The target is a glycoside hydrolase family 5 domain-containing protein from the Terrabacteria group.

Target sequence: MKRRWTEEEAWAWYTARPWISGFNFIPSGSMTGSLWLFQEYGHKEAFRDAAREIALAAELGFNSIRMVLPFEVYRQEKEAFFRHMDEFLELLGEYDITLMPVLFGDCCVPREKYRTPRLGPQPEPVPGYFGGSPVTPFDDSTQSGESIGYSITDDPENRPVIEEYIKELASRYGQDPRILMWNVWNEAGNSGRLSRSLPMMEVVFTWLREANVMQPLTADVWGAGADNPYGWLKKPGIYAEIEEHSIALSDIITFHYYGDYTHSRQYVEFLRRFNRPLINTEWLHRPFRSLIQTHLPMWKKEGVGSYFFGFVNGKSQFNYVWEFIKKLPDIDTSLWMHDIFHEDFRPYDREEIEVIRECNRDKTLPENIGRMKRN

Starting binder sequence: MSEAEREPKRKVVEFFLEFFQNMLRGLRKLLAEARRDPSVTEWEIRLIEKDVAAVEKAVREYEEELRKY

Computed backbone of the complex, before any changes:
Amino acid sequence: MKRRWTEEEAWAWYTARPWISGFNFIPSGSMTGSLWLFQEYGHKEAFRDAAREIALAAELGFNSIRMVLPFEVYRQEKEAFFRHMDEFLELLGEYDITLMPVLFGDCCVPREKYRTPRLGPQPEPVPGYFGGSPVTPFDDSTQSGESIGYSITDDPENRPVIEEYIKELASRYGQDPRILMWNVWNEAGNSGRLSRSLPMMEVVFTWLREANVMQPLTADVWGAGADNPYGWLKKPGIYAEIEEHSIALSDIITFHYYGDYTHSRQYVEFLRRFNRPLINTEWLHRPFRSLIQTHLPMWKKEGVGSYFFGFVNGKSQFNYVWEFIKKLPDIDTSLWMHDIFHEDFRPYDREEIEVIRECNRDKTLPENIGRMKRN
Amino acid sequence: MSEAEREPKRKVVEFFLEFFQNMLRGLRKLLAEARRDPSVTEWEIRLIEKDVAAVEKAVREYEEELRKY
């Protein structure tokens, strides 16, 4: 559509489909990011891993995945990018699984640590580090407040190639039903950026609206750190001006919340005031007591779409906690933070798999969702 | 509330207070640099000013919270 959807249009779209149940996907044989799936080098192996893991997801009854698209593969190997995107969409389509692509985001390293991703052979992960590297947005000074993250969207000289990227994606996939929705911006304001991304975020939304894409557009809200495990300290709400803008731009309200059951429910209650469908696009953090056993049945009962973080543990090492939270009291680092399977597809916890199967068996949304809940 | 219950909560509040204090120092430096750069628009400067005010408010709120523990 050429404009932000009305509430009625958003609810009509949401209720015309089953409950959305998925996860954030990176193949287990890949480090952080999706470069390995999309670049020429090593694609065959990455795609084989993806095909096995998507088949597992389908068997568990998942119907969608969320994934960051690798802009640098587009910039450096455009032909490969689109060939591998098409191949991956075909794989997903065989299982009736949709994609939520993430375009940009504010989980960033500072400018002095930023290096343009290099395609080709990738290093082995450094053991013990989330993301497979001690230099990540989550183990960096941006998560201690000491630095402000850098985005390639900050540089005006990148504007023409970013515009071409977004318009080309819209031209190829803007009418493709295998794309569920566009996650235009991830965690706007993270890495100390606050309102810094707003100008470019508005521009990208405008380009997608002008292209008249059929899918809803969203920029997720994350409470600007309110999703900590200590909900007694900061109640769920909107705590950054950039998040008010994210909601105002979005057709569907997407959010990240890694907090416990009680505070997760409170955040849903708060967000319902906007009278739009809700989708939790990042959760599952066992040390924070964000748990499949308690939370997934709650998302289903509330008619909230769900994408938990991680799937098959591998080179991204999403089982390790973020370095910056190790200073907090009572963080149990013996628990896997994310992921639900070992590399060999043994469950981390068989009870989690039982709950997933039960929740995914019947994806009928609650009756009269949205029409019966005001504020 | 016992000291055993209070100390963990104090540590959490101290962690977030330090985070926002660090961020405030970085933002104030960014604002000073932006004001000296003729290529930075007045609108961009106002965005940074709003972020500084929001973080200043967060620091005050966490300072108040810390006094409880």

All structures and outcomes here come from computation, not from laboratory measurement.

## Step 1

What does M23N/K50E/D51K do to the starting binder?

The calculation strongly disfavors it, so the start remains the running best. Originally, binder M23 rests against target L194, K50 forms a salt bridge with target E241, and D51 hydrogen-bonds to the backbone and side chain of target S195. The variant cannot be placed reliably. The charge reversals plausibly disrupt those polar contacts, though neither is tested alone.

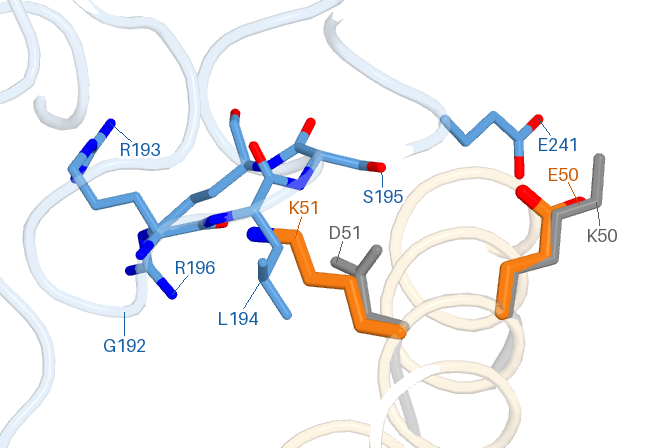
D51K and K50E overlaid on the earlier pose near target S195 and E241, with old side chains gray, new ones orange and target residues blue. The close-ups each come from a single predicted structure, whose polar contacts are dashed; some don't hold up in repeat predictions, and the text doesn't count them.

## Step 2

How does K11F/L30F/D51L fare?

It is predicted to be very damaging. Binder K11 and L30 originally touch target P329 and I148 respectively, but the variant's position is uncertain. Leucine cannot reproduce D51's side-chain hydrogen bonds, and the bulky phenylalanines may also contribute.

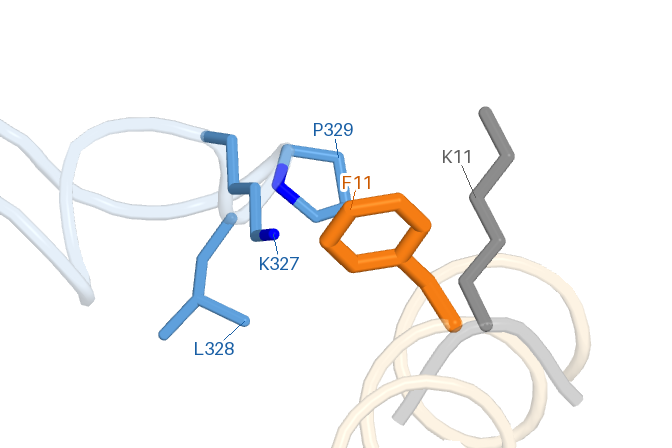
K11F beside target K327, L328 and P329.

## Step 3

What follows from V12R/F16A/D51Y?

The set is heavily disfavored, with no dependable binding arrangement. In the binder's first helix, V12 normally nestles among target Y230, W232 and P329, while F16 meets target N228 and L233. Adding charge to this largely nonpolar patch, removing a ring and replacing D51 could each be costly.

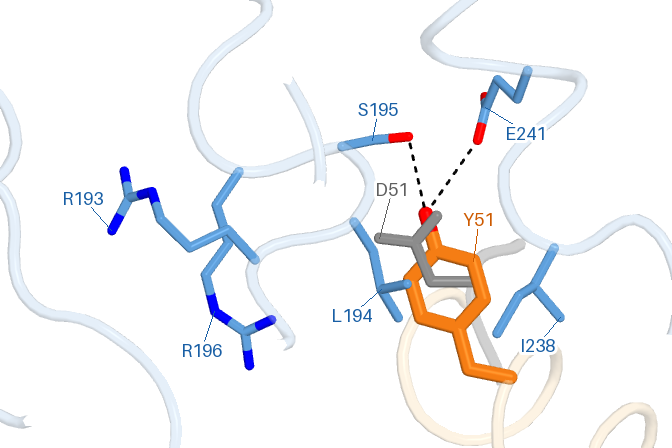
D51Y near target L194, S195 and R196.

## Step 4

What is the effect of K9Y alone?

The calculation disfavors it. Binder K9 lies against target W232, whereas tyrosine finds no lasting contact, and binder F16 loses target L233. A flexible, positive side chain may suit the tryptophan ring better.

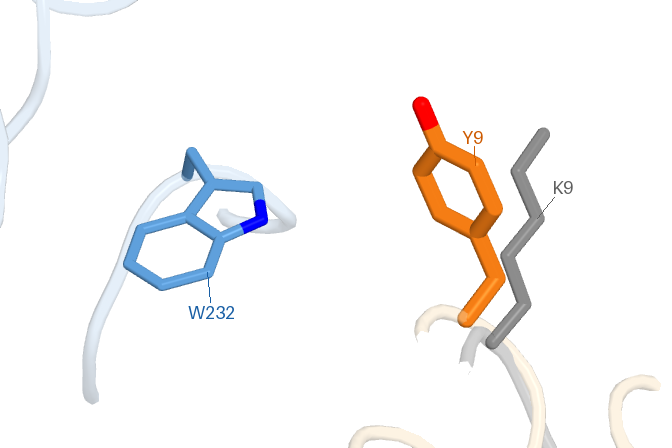
K9Y beside target W232.

## Step 5

How does L27F compare with the running best?

It is predicted to be damaging. Leucine touches target L194, and phenylalanine additionally reaches target I148 and G192. Elsewhere, binder K50 adds packing with target E241, but binder K11 loses target P329. The larger ring may shift the binder, so extra local contact need not improve the whole interface.

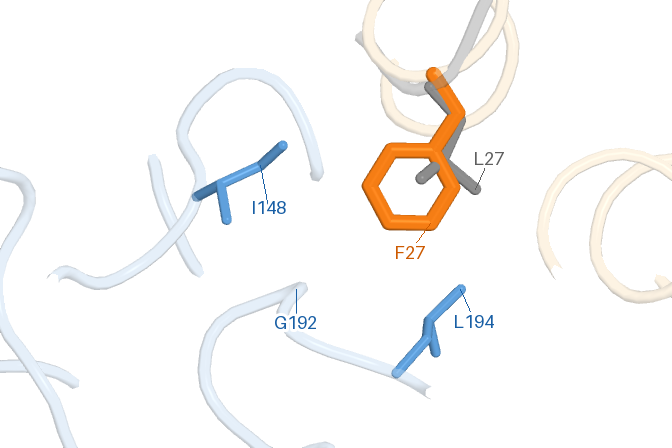
L27F among target I148, G192 and L194.

## Step 6

What happens with Y62V?

This mutation is favored by the calculation and gives the new running best. In the binder's second helix, tyrosine leans on target L233, while valine has no consistent partner. The contacts do not explain the gain.

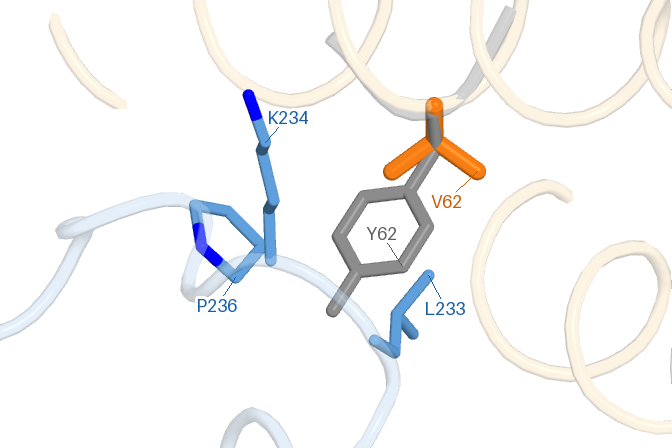
Y62V near target L233, K234 and P236.

## Step 7

Where does adding K9R/W43R/V62F lead?

The combination is predicted to be advantageous and is carried forward. Binder R9 keeps the contact with target W232. Position 43 exchanges packing against target L198, P199 and E202 for a salt bridge to E202, and F62 reaches target L233 and P236. Charge pairing and renewed nonpolar contact may both help, but their shares cannot be separated.

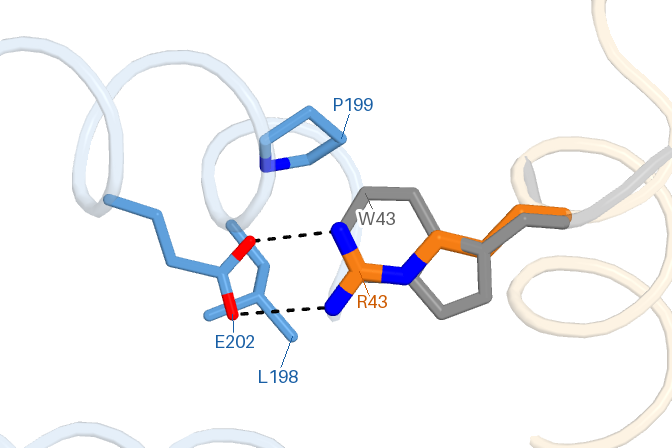
W43R beside target L198, P199 and E202.

## Step 8

What does the calculation make of P8W/L27N/K57Y?

The set is predicted to be tolerated, with essentially no change, and is not kept. Binder W8 extends proline's contact with target P329 to Y230, W232 and D330, and Y57 newly meets target P236. However, N27 only grazes target L194, where leucine sat against it. Gains and losses may cancel.

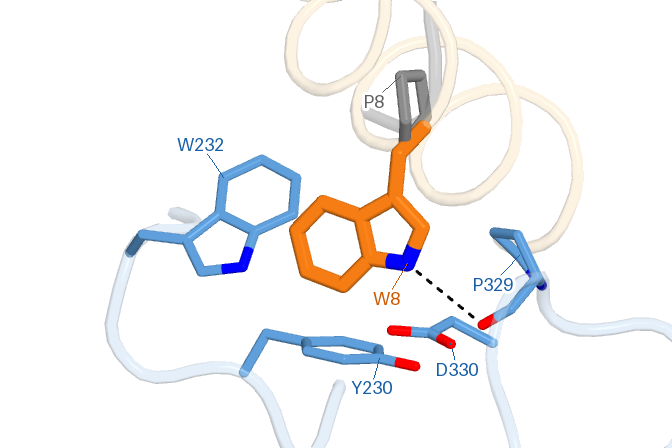
P8W among target Y230, W232, P329 and D330.

## Step 9

How does the binder respond to F20L/M23F/R43Y?

Severe damage is predicted, and no trustworthy placement emerges. In the running best, F20 touches target P236 and I238, M23 sits against target L194 and I238, and R43 pairs with target E202. Tyrosine cannot form that salt bridge, and a rigid ring at 23 may crowd the target's loops.

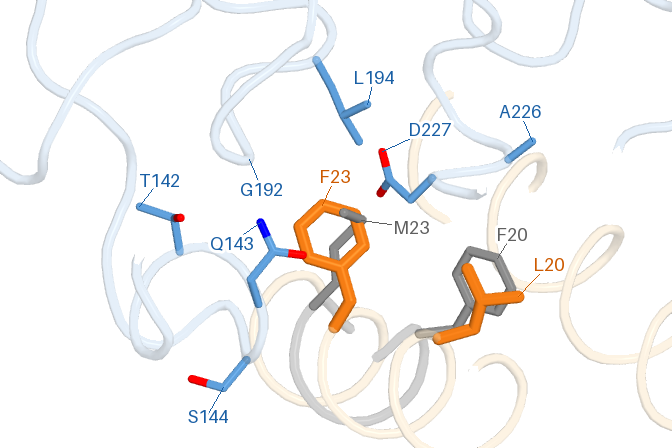
M23F and F20L near target S144, G192, L194 and D227.

## Step 10

What comes of L47R/D51A/E61Q?

It is strongly disfavored by the calculation, leaving the binding geometry uncertain. Binder L47 had rested on target S195, L198 and P199, a mostly nonpolar surface that may resist arginine, while E61 only brushed target P236. Alanine removes D51's hydrogen-bonding group. Every D51 replacement so far fares badly, though always alongside other mutations.

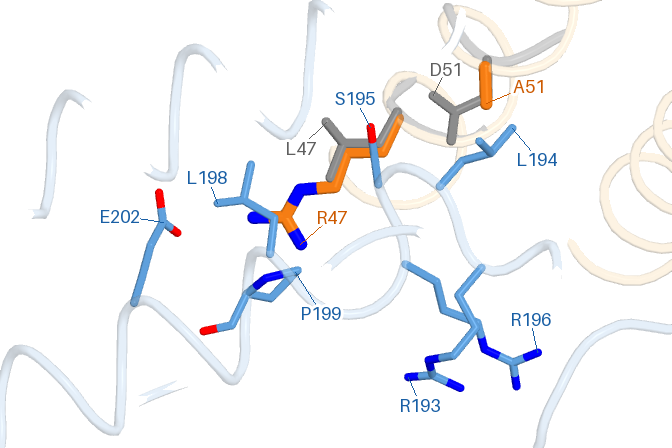
D51A and L47R overlaid on the earlier pose near target S195, L198 and P199.

## Step 11

What is the result of M23N/A54F/F62M?

The calculation favors it, and it becomes the running best. Binder N23 gives up methionine's packing, keeps the backbone hydrogen bond with target G145 and adds a hydrogen bond to the backbone of target G192. F54 lies against target G225, Y239 and A240, whereas alanine scarcely reached target I238. M62 retains target L233 but not P236.

An amide suits exposed loop backbone, and a ring may fill spare room, but neither effect is isolated. M23N also appears in step 1, which suggests the charge reversals caused that loss.

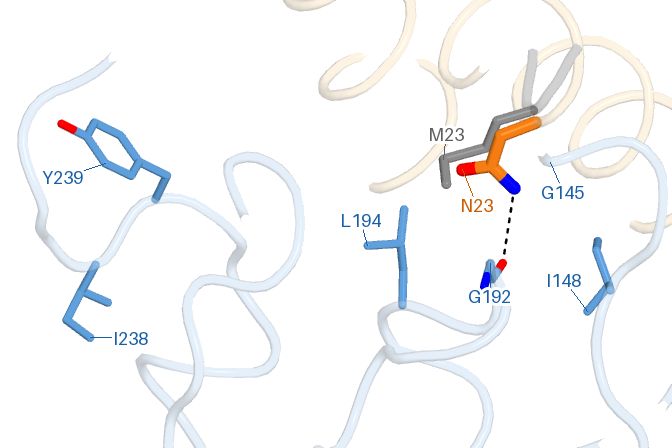
M23N near target G145, G192 and L194.

## Step 12

How does N22R/N23S/E65Y turn out?

It is predicted to be highly damaging. Binder R22 gains a salt bridge with target E146 but loses asparagine's hydrogen bond to target S144. S23 bonds through its backbone to target S144 instead of holding G145 and G192. Y65 skims target W232, whereas glutamate lay against target L233. The new charge pair apparently cannot offset these losses.

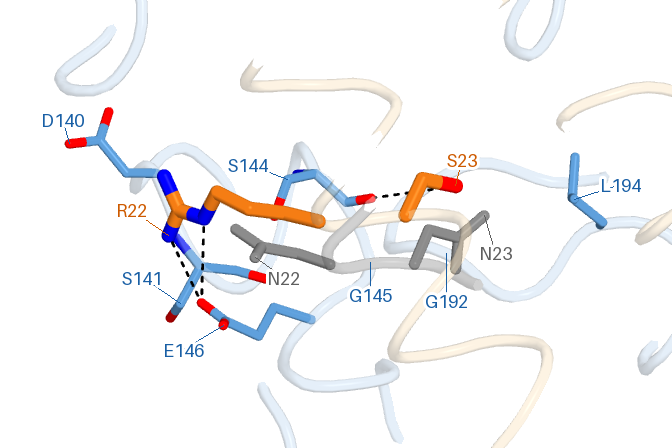
N22R and N23S near target S144, G145, E146 and G192.

## Step 13

What does R43K/F54M/E61D change?

The calculation disfavors this set. Binder R43 and E61 form salt bridges with target E202 and K234 respectively, and both disappear although the charges are conserved. M54 touches target I238 instead of the ring's G225, Y239 and A240 patch. Reach and shape seem to matter as well as charge.

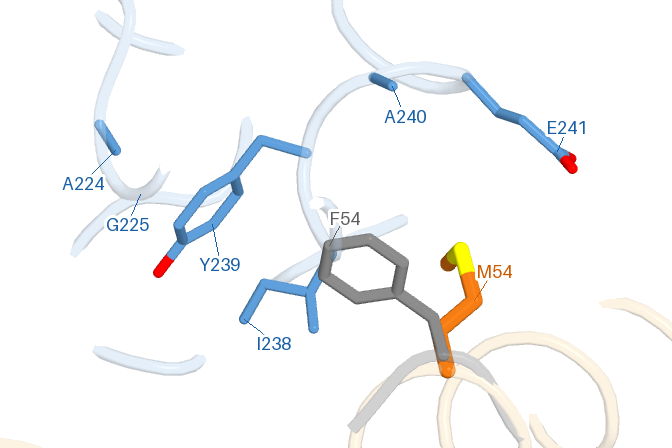
F54M among target G225, I238, Y239 and A240.

## Step 14

What about L27A alone?

This mutation is predicted to be damaging. Leucine now rests on target I148, while alanine only brushes target L194. Binder R25 gains a salt bridge with target E146, but binder F19 loses target S144 and G145. Taken with L27F, this suggests that a medium-sized side chain fits best.

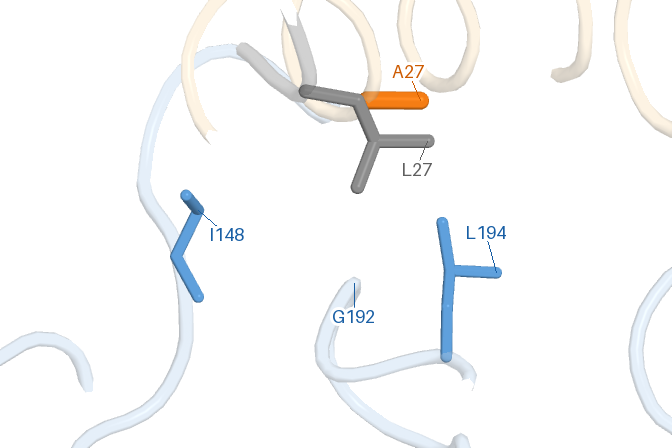
L27A near target I148, G192 and L194.

## Step 15

How does V13M/F16K/R43F perform?

It is disfavored by the calculation and is not kept. Binder position 13 loses its packing with target W232. F16's contacts with target D227, N228 and L233 give way to glancing ones with A226 and D227, and F43 cannot form the salt bridge to target E202. Binder M62 and E65 also lose target L233, suggesting wider loosening.

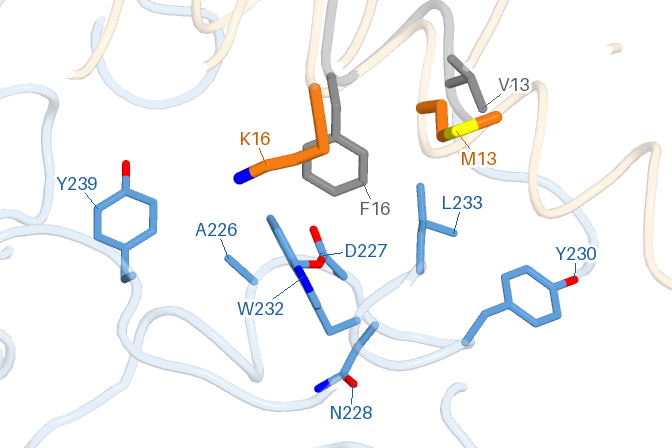
F16K and V13M near target D227, N228, W232 and L233.

## The resulting design

The best design overall comes from step 11. It carries K9R/M23N/W43R/A54F/Y62M relative to the start, is strongly favored over it and has a confidently predicted interface.

Final binder sequence: MSEAEREPRRKVVEFFLEFFQNNLRGLRKLLAEARRDPSVTEREIRLIEKDVAFVEKAVREMEEELRKY

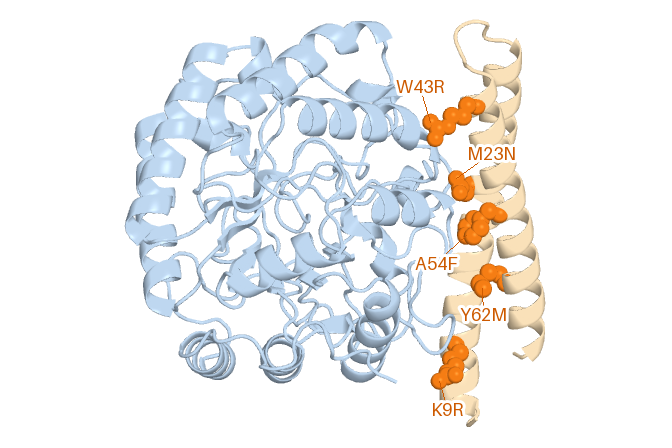
The final complex, with the target pale blue, the binder pale orange and side chains that differ from the start as orange spheres.

## What the predictions favor

On the binder's first helix, the predictions favor nonpolar V12, V13 and F16 against the target patch around W232 and L233, with lysine or arginine at 9. Binder F15 and F19 add aromatic packing, though neither is varied. Asparagines at 22 and 23 hydrogen-bond to target loop backbone, and leucine at 27 is preferred to phenylalanine or alanine.

On the second helix, they favor D51 at target S195, nonpolar L47 beside target L198 and P199, and aromatic F54 near target Y239. Binder R43, K50 and E61 pair with target E202, E241 and K234 respectively, while position 62 accepts several nonpolar side chains.

The calculations argue against replacing D51, putting charges at 12, 16 or 47, and shortening the salt-bridging side chains at 43 and 61. These warnings come from combined mutations, so they are less certain than the single-mutation results at 9 and 27.